# Designing a minibinder for a DUF1801 domain-containing protein from Bacteroidota

Target sequence: MANYKFVSVDDYSRHIPKEHSKQFSELRNNIKSTIPEAEEIISYNMPAYKYNGILVYFAFFPNHIEFYPTPSGIAKFKEQLRDFVFAKGSIKFSFDKELPKKLIEDICKFRLDEKKRNKKTNH

Starting binder, 64 residues: DNEERYKKYFKNKEKMKPFIDKLISFESGEEPSVAEFLKRLKKSTLDPEVRRELFEALLKVIKR

A model of the two together, with the target as the first chain:
């Protein structure tokens, strides 16, 4: 009605406009292959990847992709982000450029390692 | 149809983005600014159902 609720990332994928379907698959597969330990879910009605909390999210907008490594991911990789439009917890990827595959992988690995370390603390 | 649902989702998603960004930041350890969040939510042009969903999401975050 006012807002459709996606039940899975597969469901989300079926709603992506055809012209962006390839980039969707590339982004999804890049994340899944990098952090296979993470559970693929929907959170805030967006694809998200969970391992002891959410590691990353992403969403497709009509004119760009928003990738959410969360604030720690932004802070860690700030130098590598100088050529991107980013905010405290998110990065814009343009549809007219190739996805930065290596950067996405490095961010995802960092977030996974961060959550593995935090899981071991008793505080 | 899927394309029509996606276009409708997009309209809501753009208006929701500032709130979702804040909720993600709160989940990541930023101290919640509940009063400011609610003030902006009340002034938004989002549908009432969507505003209620964002309010409920905020409640889940601050209960941590």
């Amino acid at each position: 009605m006012a807002n459709y609720k996606f039940v899975s990332v597969d469901d989300y994928s079926r709603h992506i406009p055809k012209e962006h379907s390839k980039q969707f698959s590339e982004l999804r597969n890049n994340i899944k292959s990098t952090i296979p330990e993470a559970e693929e879910i929907i959170s805030y009605n967006m694809p998200a990847y969970k391992y002891n909390g959410i590691l990353v999210y992403f969403a497709f907008f009509p004119n760009h992709i928003e990738f959410y490594p969360t604030p720690s991911g932004i802070a860690k990789f700030k130098e590598q982000l100088r050529d991107f439009v980013f905010a405290k917890g998110s990065i814009k990827f343009s549809f007219d450029k190739e996805l930065p595959k290596k950067l996405i992988e490095d961010i995802c690995k960092f977030r996974l390692d961060e959550k593995k370390r935090n899981k071991k603390t008793n505080h | 149809d899927n394309e029509e649902r996606y276009k409708k989702y997009f309209k809501n998603k753009e208006k929701m983005k500032p709130f979702i960004d804040k909720l993600i930041s709160f989940e990541s350890g930023e101290e919640p600014s509940v009063a400011e969040f609610l003030k902006r939510l009340k002034k938004s042009t989002l549908d009432p159902e969507v505003r209620r969903e964002l309010f409920e999401a905020l409640l889940k975050v601050i209960k941590r």

Every structure and outcome here comes from computational prediction, and none has been confirmed by experiment.

## The middle and far end of helix 1

Q: Does the binder replacement S28L leave predicted binding unchanged?

A: No, predicted binding goes down. S28 rests against the target's P71, and leucine may be too bulky for that spot. This is only a guess, because the mutant cannot be placed on the target with confidence. The starting design remains the incumbent, the best design so far and the basis for the next mutant.

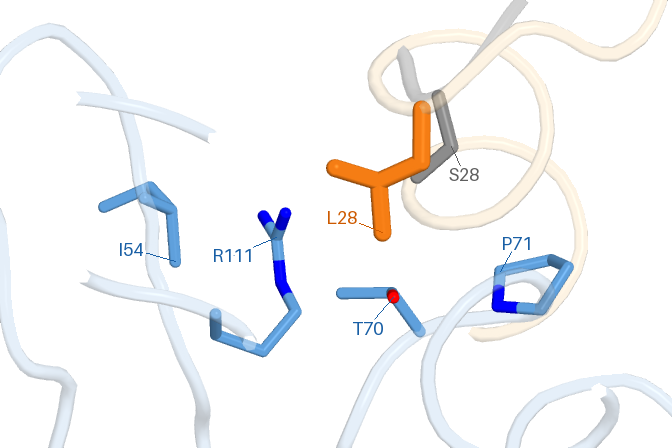
S28L near the target's T70 and P71, with the old side chain in gray, the new one in orange and target residues in blue. Only one of the repeated predictions is pictured each time, with dashes for its possible hydrogen bonds; the discussion ignores those that don't recur across predictions.

Q: Would M16F be considered an affinity-maturing change?

A: No, it erodes predicted affinity. The binder's M16 only grazes the target's N3, and phenylalanine finds no stable partner on the target. So small a change in contacts does not explain the loss. The incumbent stays.

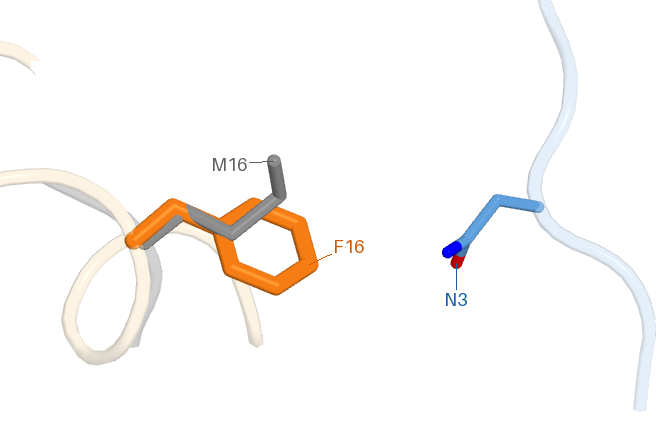
M16F beside the target's N3.

Q: Imagine a binder that differs from the incumbent only by I20P. How would its affinity compare?

A: Its predicted affinity is far lower, and it is dropped. I20 lies against the target's Y44, while the proline mutant has no reliable modelled position. Proline lacks the backbone NH needed for helical hydrogen bonding, so it probably distorts helix 1, which supplies most of the interface.

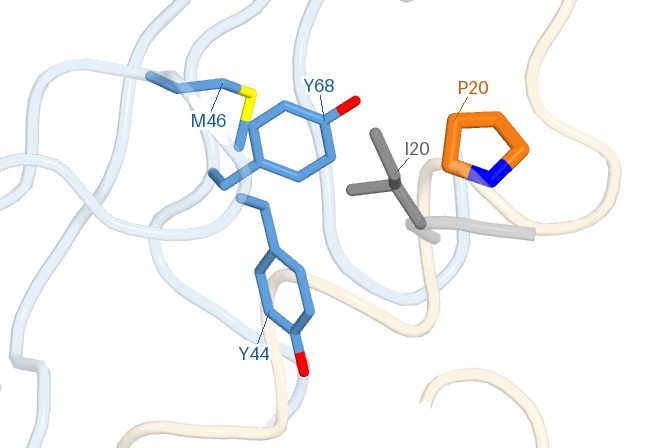
I20P near the target's Y44, M46 and Y68, with the mutant laid onto the earlier design's pose.

## Helix 1 along the length of the target surface

Q: Do K13I, I20M, S25G and E49S together cost us anything in binding?

A: No cost; predicted binding holds about level, so the incumbent stays. Isoleucine at 13 keeps lysine's contact with the target's F61 but loses the one with M46 and the hydrogen bond to the Y44 backbone. Methionine at 20 still meets the target's Y44. G25 gives up a faint touch on the target's P71, and position 49 trades a glancing contact with A2 for one with N3. Gains and losses could be cancelling.

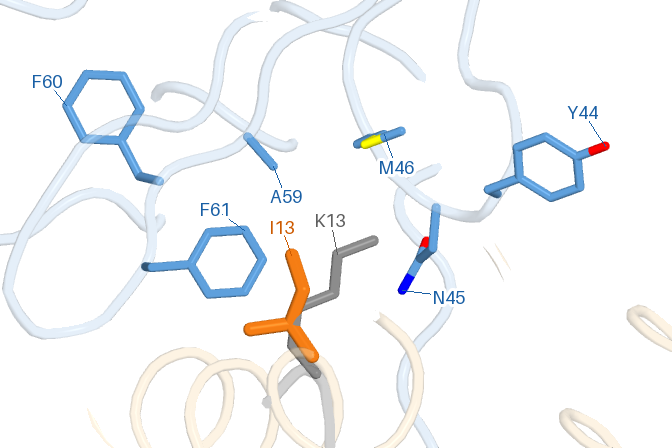
K13I among the target's Y44, M46 and F61.

Q: I only have budget for mutants predicted to improve binding. Does K8F qualify?

A: It doesn't; predicted binding is about flat, and K8F is set aside. Lysine merely brushes the target's A2, whereas phenylalanine settles against M1. Meanwhile the binder's Y6 loses its packing with the target's H15. A contact at a chain end, which is often mobile, may be worth little.

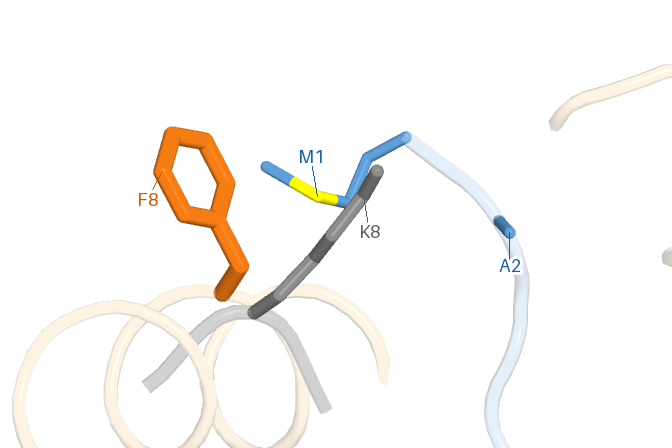
K8F beside the target's M1 and A2.

Q: Describe the change in predicted affinity resulting from R5A with I24V.

A: Predicted affinity falls, and the pair is discarded. Alanine cannot reach the target's Y4 as the long arginine does. Valine, a carbon smaller than isoleucine, keeps the target's Y44, Y57 and Y68 but lets go of T70. Both replacements remove contact surface, and this mutant cannot tell us which matters.

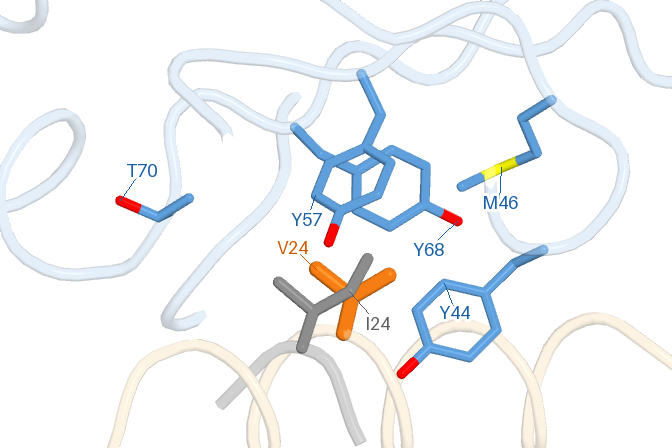
I24V facing the target's Y44, Y57, Y68 and T70.

Q: Does K13L leave predicted binding unchanged?

A: No, predicted binding goes up, and this mutant becomes the incumbent. Leucine keeps the contact with the target's F61 while giving up M46 and the hydrogen bond to the Y44 backbone. A nonpolar side chain plausibly suits this aromatic neighbor better than a partly buried charge. Isoleucine makes the same contact without a gain, but it comes with other replacements, and its branching near the backbone suits a helix less well.

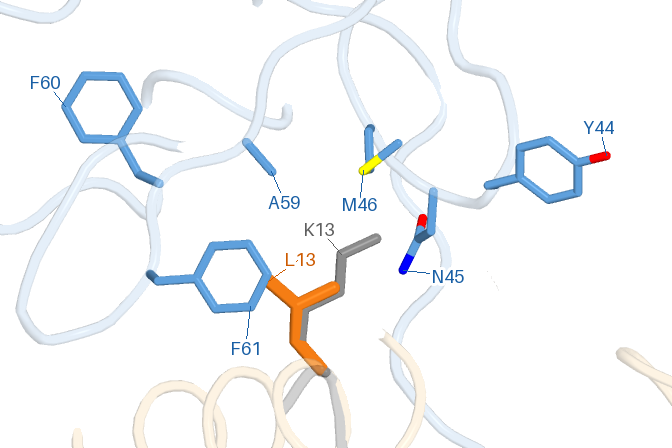
K13L among the target's Y44, M46 and F61.

Q: Would S25Y be considered an affinity-maturing change?

A: Yes, it matures predicted affinity, and Y25 joins L13 in the incumbent. Serine hardly reaches the target's P71 and K88, while tyrosine lies against both. The proline ring and the hydrocarbon part of lysine offer nonpolar surface, which a larger side chain can probably cover better.

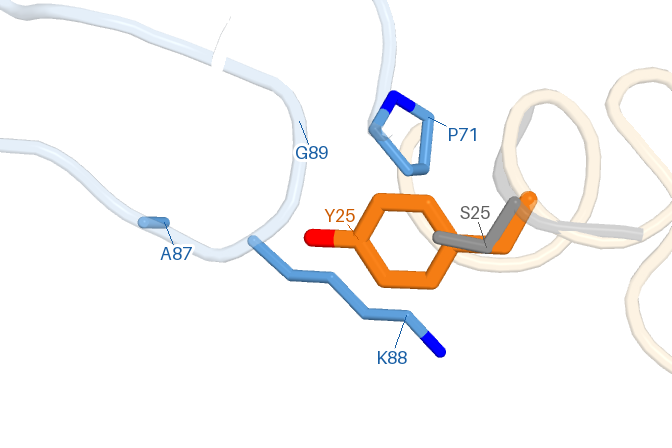
S25Y next to the target's P71 and K88.

## Helices 1 and 3 together

Q: Imagine the incumbent with K8R, I24V, E49D and A57M. How would its affinity compare?

A: Its predicted affinity is higher, and all four replacements are carried forward. R8 reaches the target's M1, where lysine has no lasting contact. On helix 3, D49 also meets M1 and hydrogen bonds to the target's A2 backbone, and M57 extends onto the target's Y44, which alanine scarcely touches. V24 keeps the target's Y57 and Y68 but loses Y44 and T70.

Helix 3 seems more engaged, though no single replacement can take the credit. I24V has now appeared in both a loss and a gain, so its own effect is unresolved.

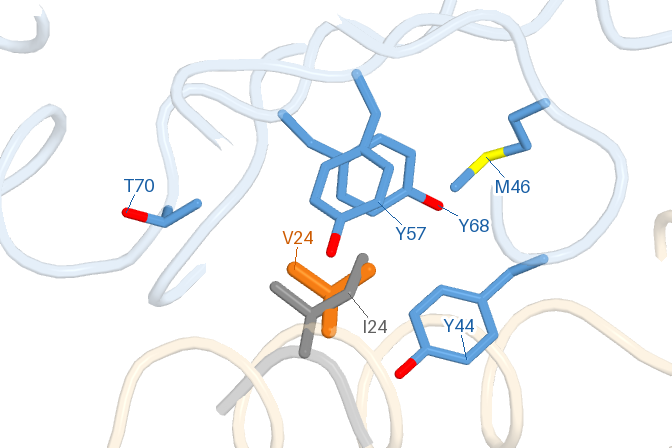
I24V with the target's Y44, Y57, Y68 and T70.

Q: Do F10Y, E27D, D49E and V50E cost us anything in binding?

A: Yes, some predicted binding is lost, and the incumbent stays. Y10 meets the target's P62 just as phenylalanine does. The shorter D27 leaves the target's Y44 and hydrogen bonds to Y57 instead. E49 touches the target's A2 but loses M1 and the backbone hydrogen bond, while position 50 stays at the fringe of N3. The binder's Y6 also loses its hold on the target's F6 and the H15 backbone. The blame cannot be divided.

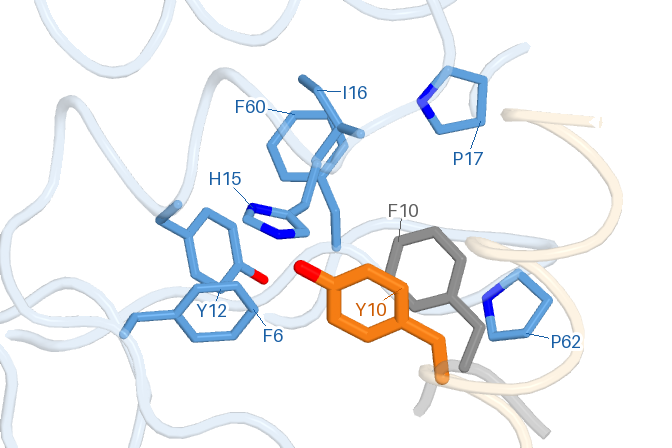
F10Y near the target's P17, F60 and P62.

Q: On a budget for predicted improvements only, does Y25L with E53S qualify?

A: It qualifies; predicted binding goes up, and both enter the incumbent. Leucine covers the target's P71 and K88, as tyrosine does. The small S53 nestles against the target's N3, where glutamate only skims N3 and K5. Elsewhere, the binder's L13 gains the target's P62 and its K17 gains H64, though R8 slips off M1 and D49 loses its hydrogen bond. The binder may be seated better overall, through either replacement or both.

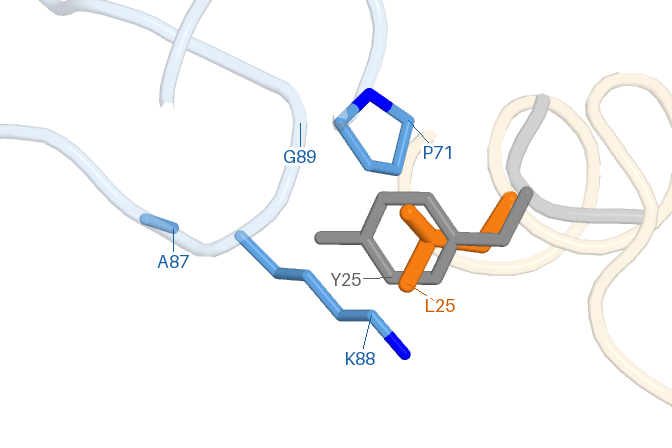
Y25L next to the target's P71 and K88.

## The target's central strands and the P71 patch

Q: Describe the change in predicted affinity resulting from K17W.

A: Predicted affinity falls sharply, so lysine stays. The binder's K17 runs along the target's F61, H64 and E66 and forms a salt bridge with E66. Tryptophan loses all of this and only brushes the target's Y68. The site appears to need a slender, flexible chain ending in a positive charge, which a rigid, neutral ring cannot supply.

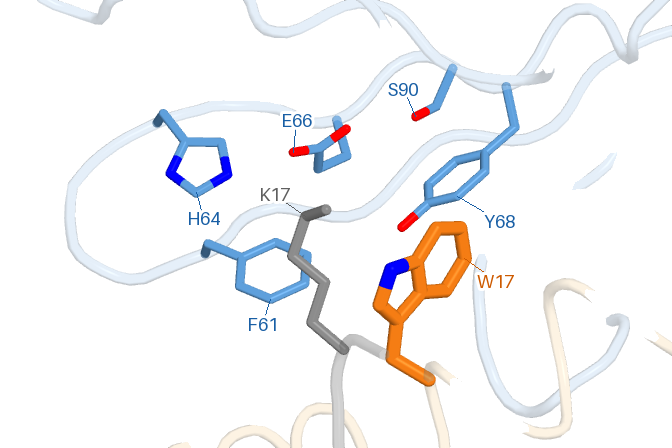
K17W among the target's F61, H64, E66 and Y68.

Q: Do L25Y and E27D leave predicted binding unchanged?

A: No, predicted binding goes down a long way, and neither is kept. Y25 still meets the target's P71 and K88. D27 retains glutamate's contact and hydrogen bond with the target's Y44 and adds a bond to Y57. The visible losses lie elsewhere: the binder's R5 leaves the target's Y4, its Y6 loses the bond to H15, and its K17 leaves H64. Perhaps helix 1 shifts, so an extra local hydrogen bond need not mean a better interface.

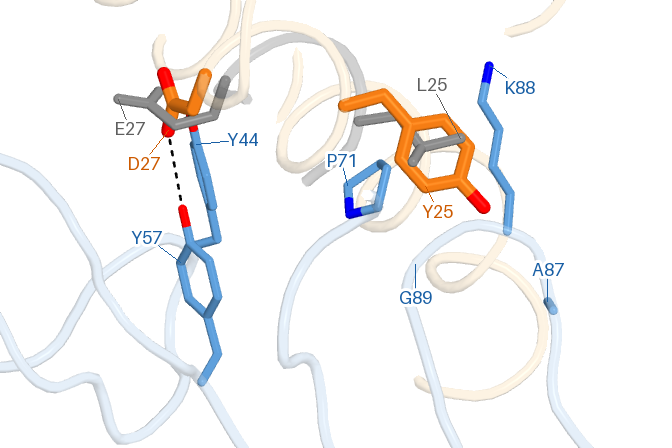
L25Y and E27D with the target's Y44, Y57, P71 and K88.

## Both ends of helix 1

Q: Would Y6F, I20V, E27K and D49N together count as affinity-maturing?

A: No, they severely erode predicted affinity and are discarded. Without tyrosine's hydroxyl, position 6 loses its hydrogen bond to the target's H15 backbone, and its ring moves from the target's F6 toward P17. K27 still lies against the target's Y44 but no longer hydrogen bonds to it. V20 keeps the target's M46, while N49 loses N3 and scarcely reaches M1. The lost polar contacts are plausible causes, though none is tested alone.

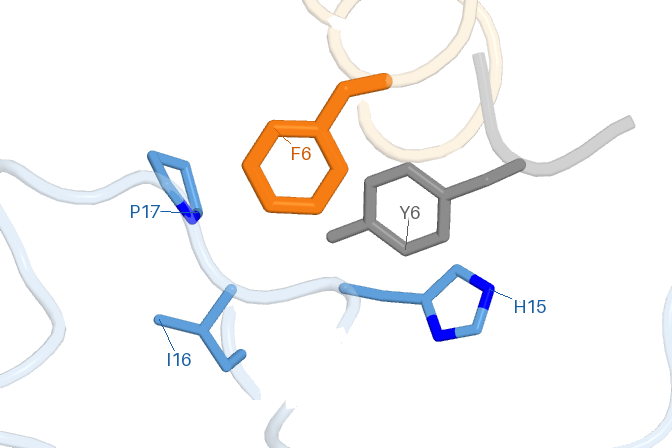
Y6F near the target's H15, I16 and P17, with the old binder laid onto the new pose.

Q: Imagine the incumbent with R5Q, Y6T, L13I and L23Q. How would its affinity compare?

A: Its predicted affinity is much lower, so the incumbent stands. Q5 loses the target's Y4, and the small T6 only grazes H15, with no hydrogen bond and no contact with the target's F6. I13 keeps the target's F61 but not P62, and Q23 puts a polar group against Y44 in place of leucine. The start of helix 1 probably loses much of its grip, though any of the four may contribute.

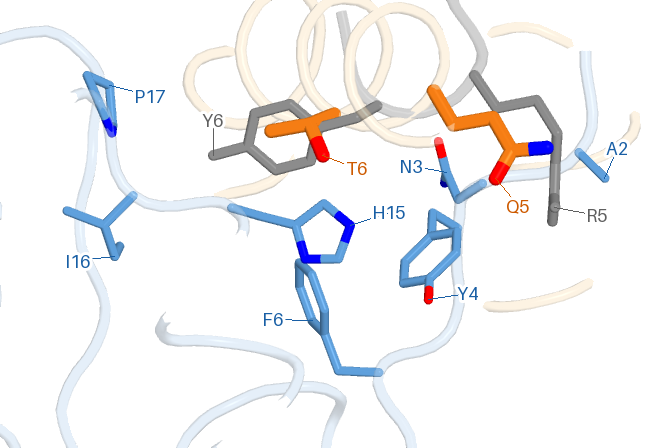
Y6T and R5Q near the target's Y4, F6 and H15.

Q: Does L25Y alone cost us anything in binding?

A: Yes, predicted binding is lost, and leucine stays. Here tyrosine keeps the target's K88 but slides off P71, and the binder's L13 and K17 lose the target's P62 and H64. Tyrosine beats serine earlier, so this site seems to reward nonpolar bulk, with leucine the better fit in the present design. The drop is smaller than with E27D added, which suggests that shortening E27 does harm of its own.

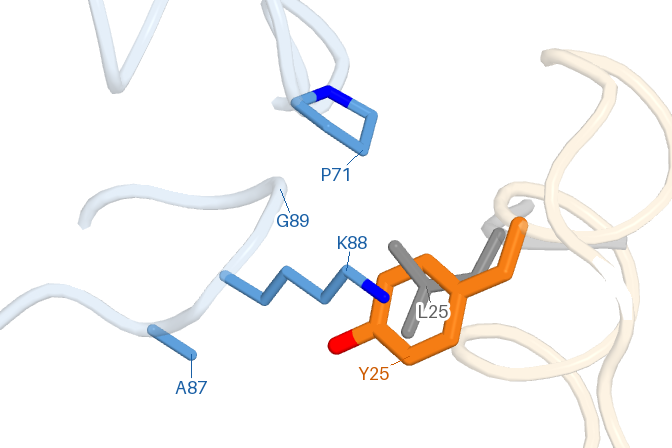
L25Y beside the target's P71 and K88.

Q: With budget only for predicted improvements, does the combination N2S, Y6W, L25V and V50A qualify?

A: It doesn't; predicted binding goes down steeply, and the mutant is dropped. S2 and A50 lose the target's Y4 and N3, respectively. W6 spreads over the target's H15, I16 and P17 but gives up F6 and the backbone hydrogen bond. V25 still meets the target's P71 and K88. The larger ring evidently fails to offset the losses, whose individual shares are unknown.

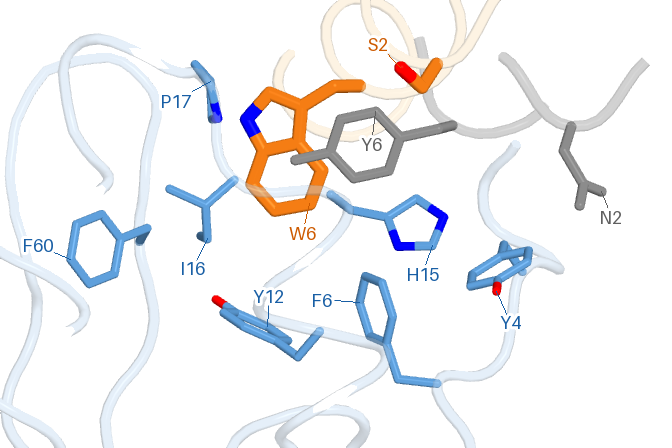
Y6W and N2S near the target's Y4, F6, H15 and P17.

Q: Describe the change in predicted affinity resulting from R8K with Y9E.

A: Predicted affinity falls, and neither is kept. Position 8 loses only a faint touch on the target's M1 and A2. The binder's Y9 lies against the target's Y4 and F6, whereas glutamate merely brushes N3, and the binder's Y6 shifts off the target's F6 too. Trading an aromatic ring for a charge is the likelier cause, although it is not isolated.

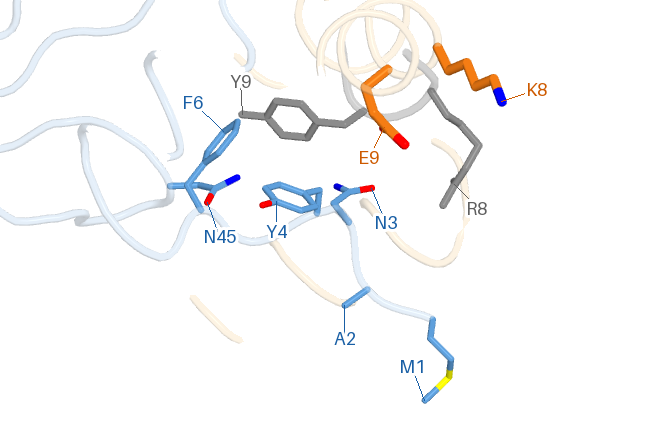
Y9E and R8K near the target's M1, N3, Y4 and F6.

## The whole interface

The best design overall carries K8R, K13L, I24V, S25L, E49D, E53S and A57M. It has a confidently modelled interface and is predicted to bind far better than the starting design.

Final sequence: DNEERYKRYFKNLEKMKPFIDKLVLFESGEEPSVAEFLKRLKKSTLDPDVRRSLFEMLLKVIKR

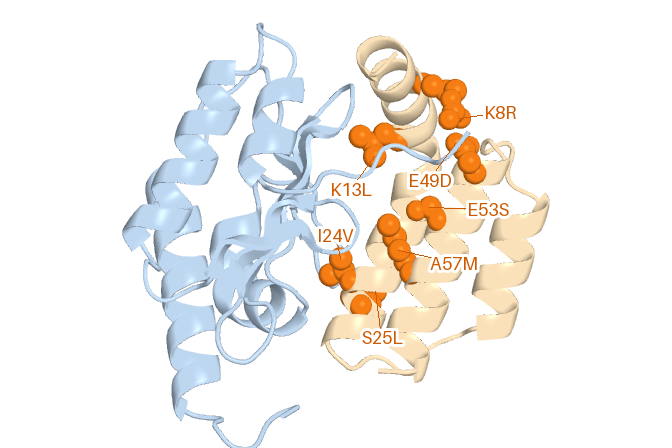
The final complex, with the target in pale blue, the binder in pale orange and side chains that differ from the start as orange spheres.

The predictions favor an unbroken helix 1 as the main binding surface. Single replacements give the clearest guidance: binder position 13 favors leucine against the target's F61 and P62, position 17 lysine paired with E66, and position 25 leucine against P71 and K88.

Combined replacements give weaker support for R5 against the target's Y4, Y6 against F6 and the H15 backbone, Y9 against Y4 and F6, and E27 hydrogen bonded to Y44. The final model also places the binder's nonpolar I20, L23, V24 and M57 over the target's M46, Y44, Y57 and Y68, with short D49, V50 and S53 side chains beside N3. The binder's D21 bonds to the target's Y68 and its E30 pairs with K88, but neither is tested.

The predictions disfavor proline at binder position 20 and added bulk in the form of F16, W17 or, less certainly, L28. They also warn against combinations that shorten E27 or strip away R5, Y6 or Y9, even when new contacts appear elsewhere.